# Editing a nanobody against a Deinococcus hopiensis antitoxin-domain protein

The target was the antitoxin Xre/MbcA/ParS-like toxin-binding domain-containing protein from Deinococcus hopiensis.

Target sequence: MRENKDLNPVKLAALLGMSVAELAQAVGSDAAVLQRESATISDLQSKLHPVAMLAHTLTQQLGSPESVRLWLRLPNAELDGLLPITFVLEGHAKDLEPLVRLSAEGVFS

Starting nanobody, numbered sequentially along the chain: QVQLVESGGGLVQVGGSLRLSCVVSGSTINTPYMGWYRQAPGKRREMVADILIRSNIKYAGSVKGRFTISRDNAKKTSYLQMNNVKPEDTGVYYCRLGRRPPYWGQGTQVTVSS

All structures and binding effects described here were computed, not measured.

## Pro32Lys and Tyr33His

Predicted affinity fell with Pro32Lys and Tyr33His in CDR1. Pro32 had rested against the target's Leu82 and Phe87, and Tyr33 against its His92, but the mutant could not be placed reliably. A charged, flexible lysine may suit that hydrophobic patch poorly, though either edit could have been responsible.

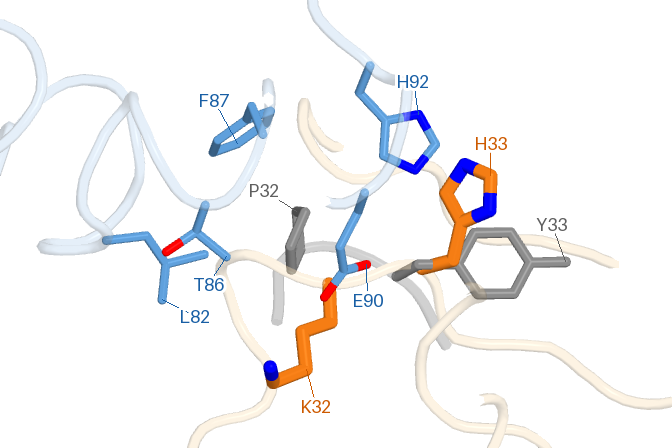
Pro32Lys and Tyr33His overlaid on the earlier pose near target Leu82, Phe87 and His92, with old side chains gray, new ones orange and target residues blue. Only one of the repeated predictions is pictured each time, with dashes for its possible hydrogen bonds; some don't hold up in repeat predictions, and the text doesn't count them.

## Pro101Gln

Pro101Gln, in CDR3, came out ahead in the prediction and was carried forward. The proline had made no consistent contact, whereas the glutamine lay against the target's Gln25 and hydrogen-bonded to it, as two amides readily can. The binder's Arg100 also gained hydrogen bonds to target Gln25 and Glu90, although Thr31 lost its bond to Glu90.

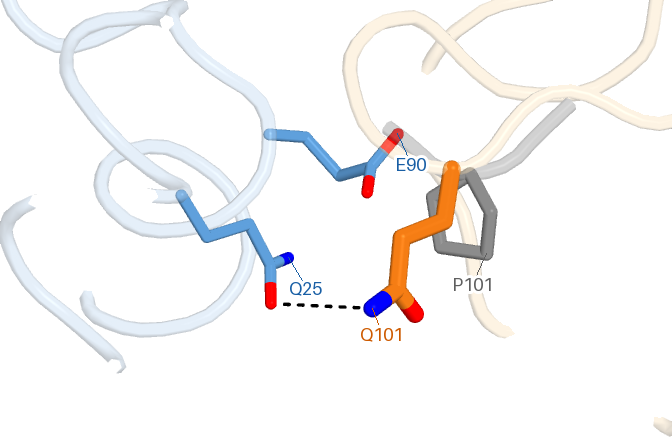
Pro101Gln with target Gln25 and Glu90.

## Leu52Gly and Asn56Tyr

With Leu52Gly and Asn56Tyr in CDR2, the mutant was expected to be a much weaker binder than the best design so far. Leu52 had touched the target's Phe87, His92 and Asp95, while Asn56 only grazed Asp95. No dependable complex emerged. Losing the leucine's nonpolar bulk is a plausible cause, but the tyrosine's effect was not separated.

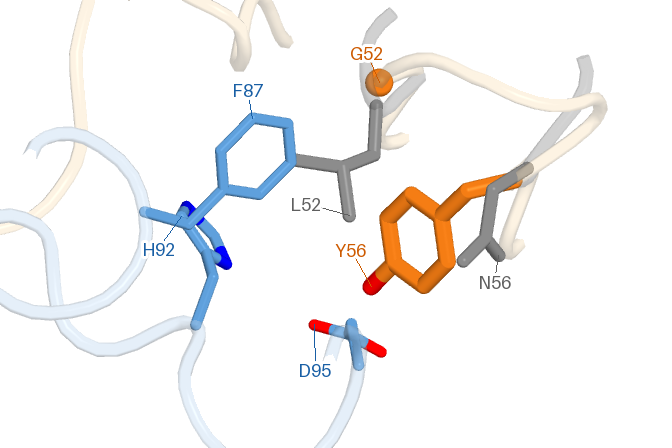
Leu52Gly and Asn56Tyr overlaid on the earlier pose, with target Phe87, His92 and Asp95.

## Asn30Leu and Leu52Phe

Predicted affinity rose with Asn30Leu and Leu52Phe, and both were kept. In CDR1, Asn30 had only brushed the target's Leu82 and Thr86; leucine settled against Leu82, a natural hydrophobic pairing. Phe52 gave up target Asp95 but retained Phe87 and His92, whose rings suit an aromatic partner.

Nearby, the binder's Ile29 reached target Leu83, and Tyr33 traded packing against His92 for a hydrogen bond to it and contact with Glu90. Ile53 and Arg99 lost contact with target Leu79 and His92, respectively. Neither edit could be credited alone.

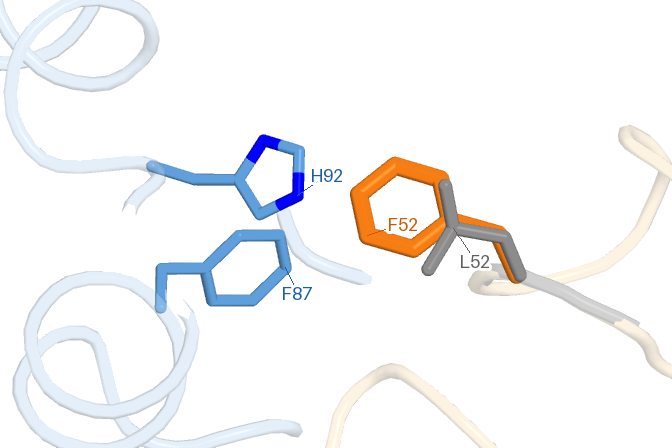
Leu52Phe with target Phe87 and His92, the old binder overlaid on the new pose.

## Pro32Trp and Arg54His

Pro32Trp with Arg54His was predicted to be severely damaging. Pro32 had nestled among the target's Leu82, Thr86, Phe87 and Glu90, and Arg54 in CDR2 had formed a salt bridge with its Asp80. The mutant's placement was uncertain. Tryptophan may have been too large, and a short, mostly neutral histidine would replace arginine poorly.

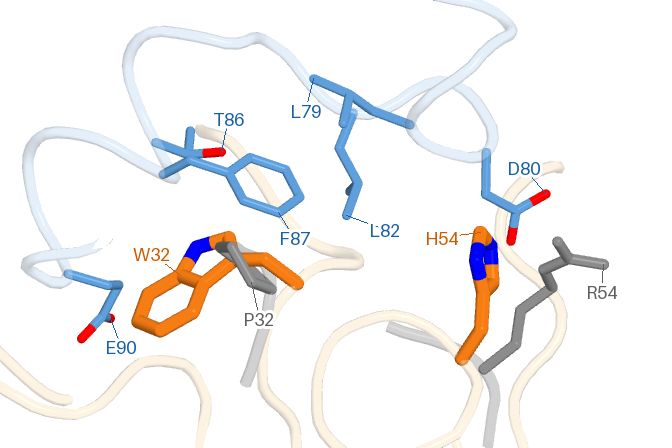
Pro32Trp and Arg54His overlaid on the earlier pose, with target Asp80, Leu82, Thr86, Phe87 and Glu90.

## Ile29Asp and Ile53Gly

Ile29Asp and Ile53Gly were predicted to be tolerated, with about the same affinity, and the best design so far stood. Aspartate touched the target's Leu83 as isoleucine had. Gly53 gave up contact with target Phe87, while the framework's Asn73 picked up Leu82. Neither isoleucine seemed essential here, unless opposing effects cancelled.

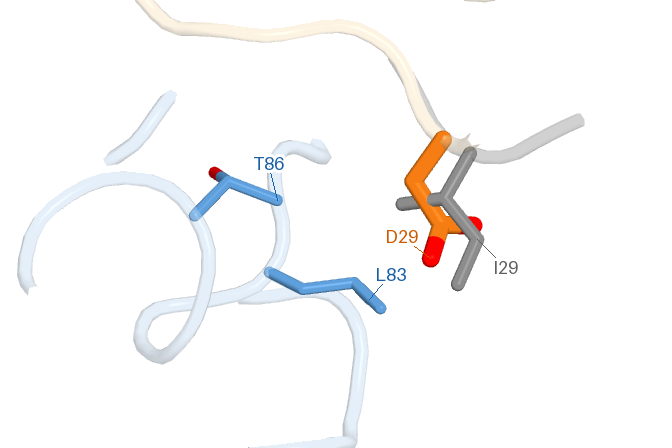
Ile29Asp with target Leu83 and Thr86.

## Ile53Gly and Arg99Phe

Predicted affinity increased when Ile53Gly was paired with Arg99Phe in CDR3, and this became the best design so far. Gly53 again left the target's Phe87, and Phe99 kept the backbone hydrogen bond to target Glu90, which needs no positive side chain. Tyr33 lost its contacts with target Glu90 and His92, and Gln101 its packing against Gln25. These losses did not explain the gain.

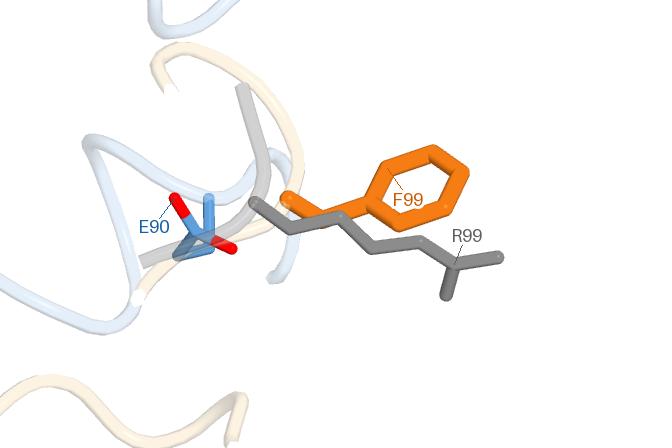
Arg99Phe with target Glu90.

## Gly98Arg

Gly98Arg, in CDR3, fell far behind in the prediction. Glycine had only skimmed the target's Glu90, and although arginine might seem a good partner for that acid, no convincing arrangement was found. The position may lack room for a side chain, or need glycine's backbone freedom.

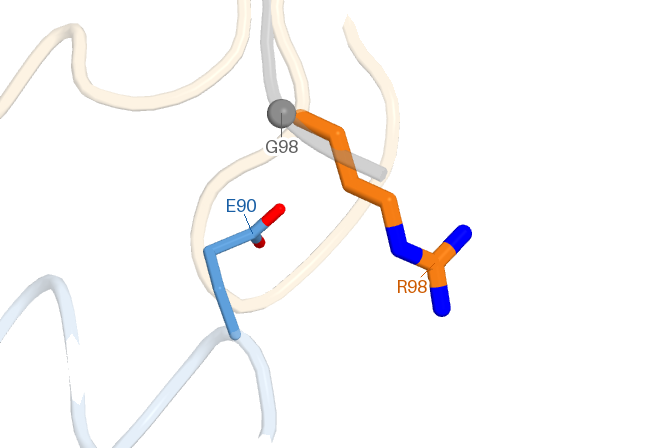
Gly98Arg overlaid on the earlier pose, with target Glu90.

## Thr31Met

Predicted affinity dropped sharply with Thr31Met in CDR1. Threonine had made only glancing contact with the target's Leu82 and Thr86, yet the mutant had no trustworthy binding geometry. Methionine is longer and lacks a hydroxyl, so the site may need something small and polar.

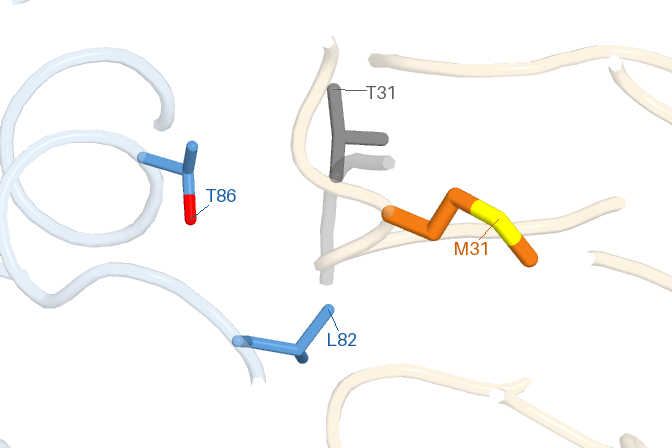
Thr31Met overlaid on the earlier pose, with target Leu82 and Thr86.

## Ile29Val, Pro32Tyr, Gly98Ser and Phe99Leu

The combination of Ile29Val, Pro32Tyr, Gly98Ser and Phe99Leu was expected to bind far more weakly. Ile29 had touched the target's Leu83, Pro32 its Thr86, Phe87 and Glu90, and Gly98 and Phe99 had bordered Glu90. The new complex could not be modelled with confidence. Earlier mutants cast suspicion on positions 32 and 98, but four edits allowed no firm attribution.

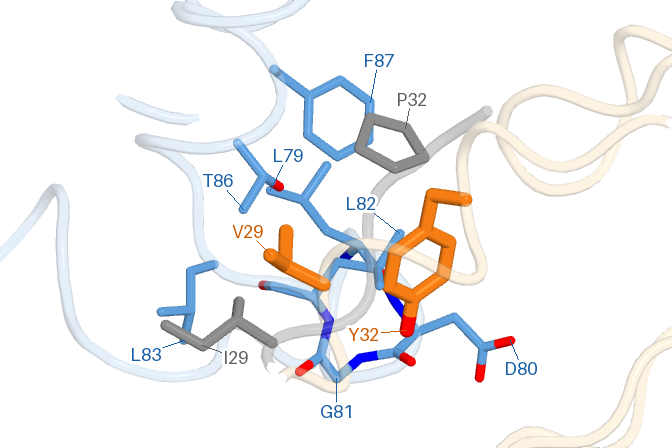
Pro32Tyr and Ile29Val overlaid on the earlier pose, with target Leu82, Leu83, Thr86 and Phe87.

## Thr28Ile, Ile29Asp, Thr31Ser and Phe99Ile

Together, Thr28Ile, Ile29Asp, Thr31Ser and Phe99Ile were predicted to be advantageous, and all were carried forward. Position 28 in CDR1 made no lasting contact before or after, and Asp29 stayed against the target's Leu83. Ser31 hydrogen-bonded to target Glu90, where threonine had only grazed Leu82 and Thr86. Ile99 kept the backbone bond to Glu90 and added packing against it, while Gln101 regained its packing against target Gln25. A closer fit around Glu90 may explain the gain, though no edit was isolated.

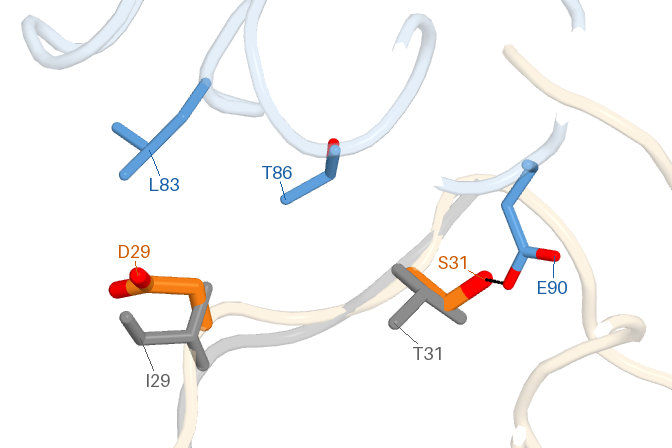
Ile29Asp and Thr31Ser with target Leu83, Thr86 and Glu90.

## Leu30Phe and Gly98Asp

Predicted affinity decreased steeply with Leu30Phe and Gly98Asp. Leu30 had lain against the target's Leu82 and Gly98 just beside its Glu90; the mutant gave no reliable pose. Phenylalanine may have crowded the target's loop, and aspartate could have repelled Glu90. Since arginine at 98 had also fared badly, space or backbone shape seemed a likelier common cause than charge.

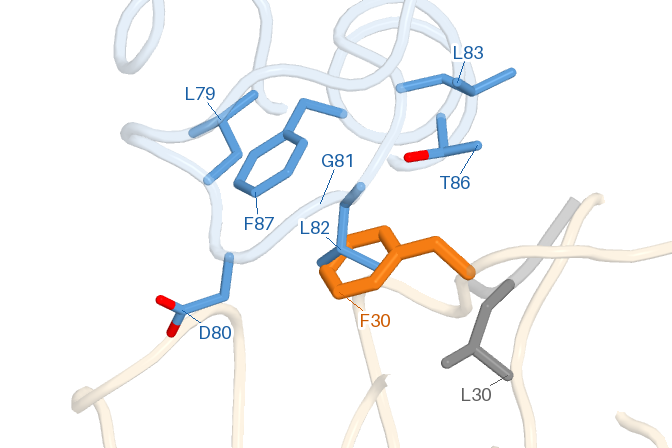
Leu30Phe overlaid on the earlier pose, with target residues Leu79 through Leu83, Thr86 and Phe87.

## Asp29Leu and Ile99Arg

Asp29Leu with Ile99Arg came out behind in the prediction. Position 29 switched from the target's Leu83 to its Thr86. Arg99 kept the backbone bond to target Glu90 but lost the packing against it, as did Phe52, while Tyr33 recovered contacts with Glu90 and His92. The arginine formed no salt bridge, so nonpolar contact with Glu90 may have been more useful than opposite charge, although the leucine could also have contributed.

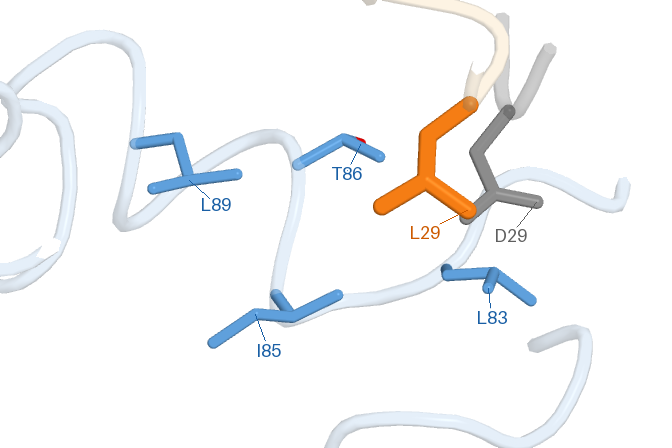
Asp29Leu with target Leu83, Ile85, Thr86 and Leu89.

## Phe52His

Phe52His alone was expected to be a weaker binder. Histidine still met the target's Phe87 and His92, but no longer its Glu90. Ser31 lost its hydrogen bond to Glu90, Ile99 its packing there, and Gln101 its contact with target Gln25. The larger, less polar phenyl ring apparently helped seat the neighboring loops as well.

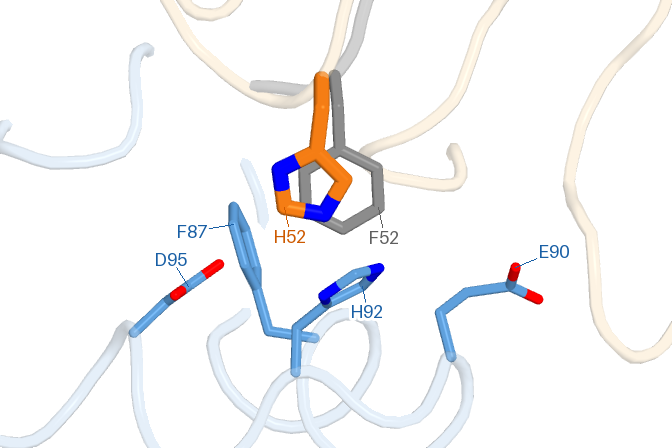
Phe52His with target Phe87, Glu90, His92 and Asp95.

## Pro32Phe

Pro32Phe caused a large fall in predicted affinity. Proline had fitted against the target's Thr86, Phe87 and Glu90, and with phenylalanine the binder found no credible position. This single edit showed that replacing the proline was enough to upset the model, perhaps through added bulk or lost loop rigidity.

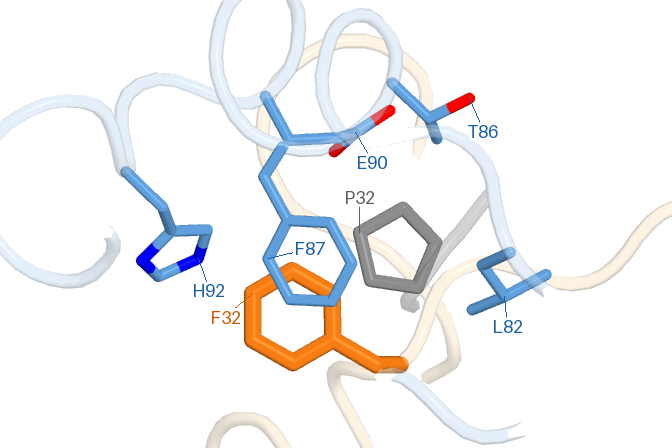
Pro32Phe with target Leu82, Thr86, Phe87, Glu90 and His92.

## Asp29Ile and Gly53Ile

Restoring two original residues, through Asp29Ile and Gly53Ile, was predicted to be very damaging. Ile29 touched the target's Thr86 as well as Leu83, Ile53 met Phe87 more fully than glycine had, and Tyr33 regained Glu90 and His92. However, Phe52 and Ile99 lost their packing against target Glu90, and Gln101 against Gln25. The extra bulk may have shifted the binder. The opposite exchange had been about neutral earlier, so its effect seemed to depend on the surrounding residues.

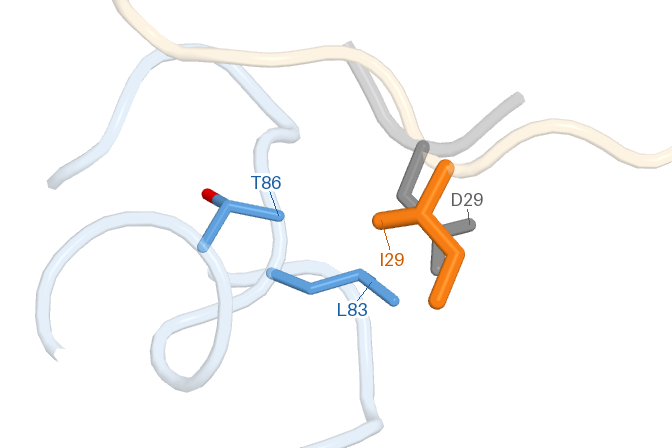
Asp29Ile with target Leu83 and Thr86.

## Pro32Met

Pro32Met also finished far behind in the prediction. Proline's seat against the target's Thr86, Phe87 and Glu90 gave way to an uncertain placement. Even a flexible nonpolar side chain could not stand in, suggesting that proline's compactness or backbone constraint mattered more than hydrophobicity alone.

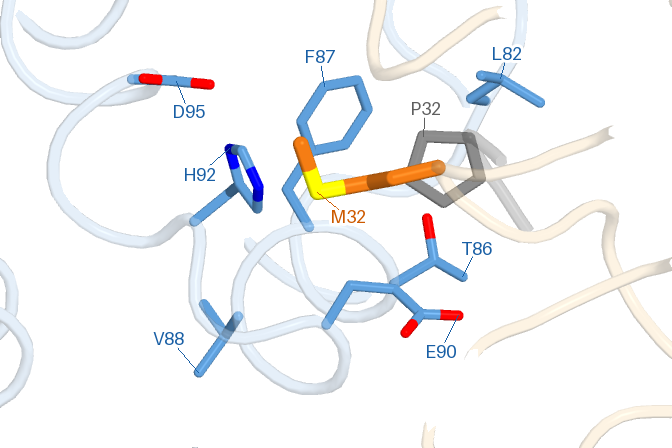
Pro32Met overlaid on the earlier pose, with target Leu82, Thr86, Phe87, Glu90 and His92.

## The resulting design

The best design overall carried Thr28Ile, Ile29Asp, Asn30Leu, Thr31Ser, Leu52Phe, Ile53Gly, Arg99Ile and Pro101Gln. Its predicted affinity was far above that of the starting nanobody, and its interface was modelled confidently.

Final sequence: QVQLVESGGGLVQVGGSLRLSCVVSGSIDLSPYMGWYRQAPGKRREMVADIFGRSNIKYAGSVKGRFTISRDNAKKTSYLQMNNVKPEDTGVYYCRLGIRQPYWGQGTQVTVSS

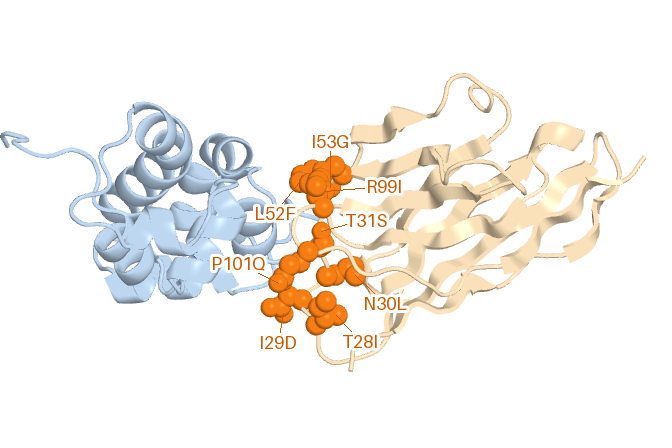
The whole final complex, with the target pale blue, the binder pale orange and side chains that differ from the start as orange spheres.

## What this target wants

The predictions favored a close fit around the target's helical Thr86, Phe87, Glu90 and His92. On the binder, that meant proline at 32 and a nonpolar aromatic ring at 52. Target Glu90 was met by a small hydroxyl side chain at 31, nonpolar packing from Ile99, and the backbones of Ile99 and Arg100.

At the edges, the favored design set Leu30 and Asp29 against the target's loop residues Leu82 and Leu83, Arg54 and Asn73 against its Asp80, and Arg100 and Gln101 against its Gln25. Of these choices, only the glutamine was tested alone.

The predictions argued against replacing the binder's Pro32 or Gly98, putting methionine at 31 or histidine at 52, and restoring both isoleucines at 29 and 53 in the finished design. Neither arginine introduced near target Glu90 was favored, so fit appeared to matter more there than opposite charge.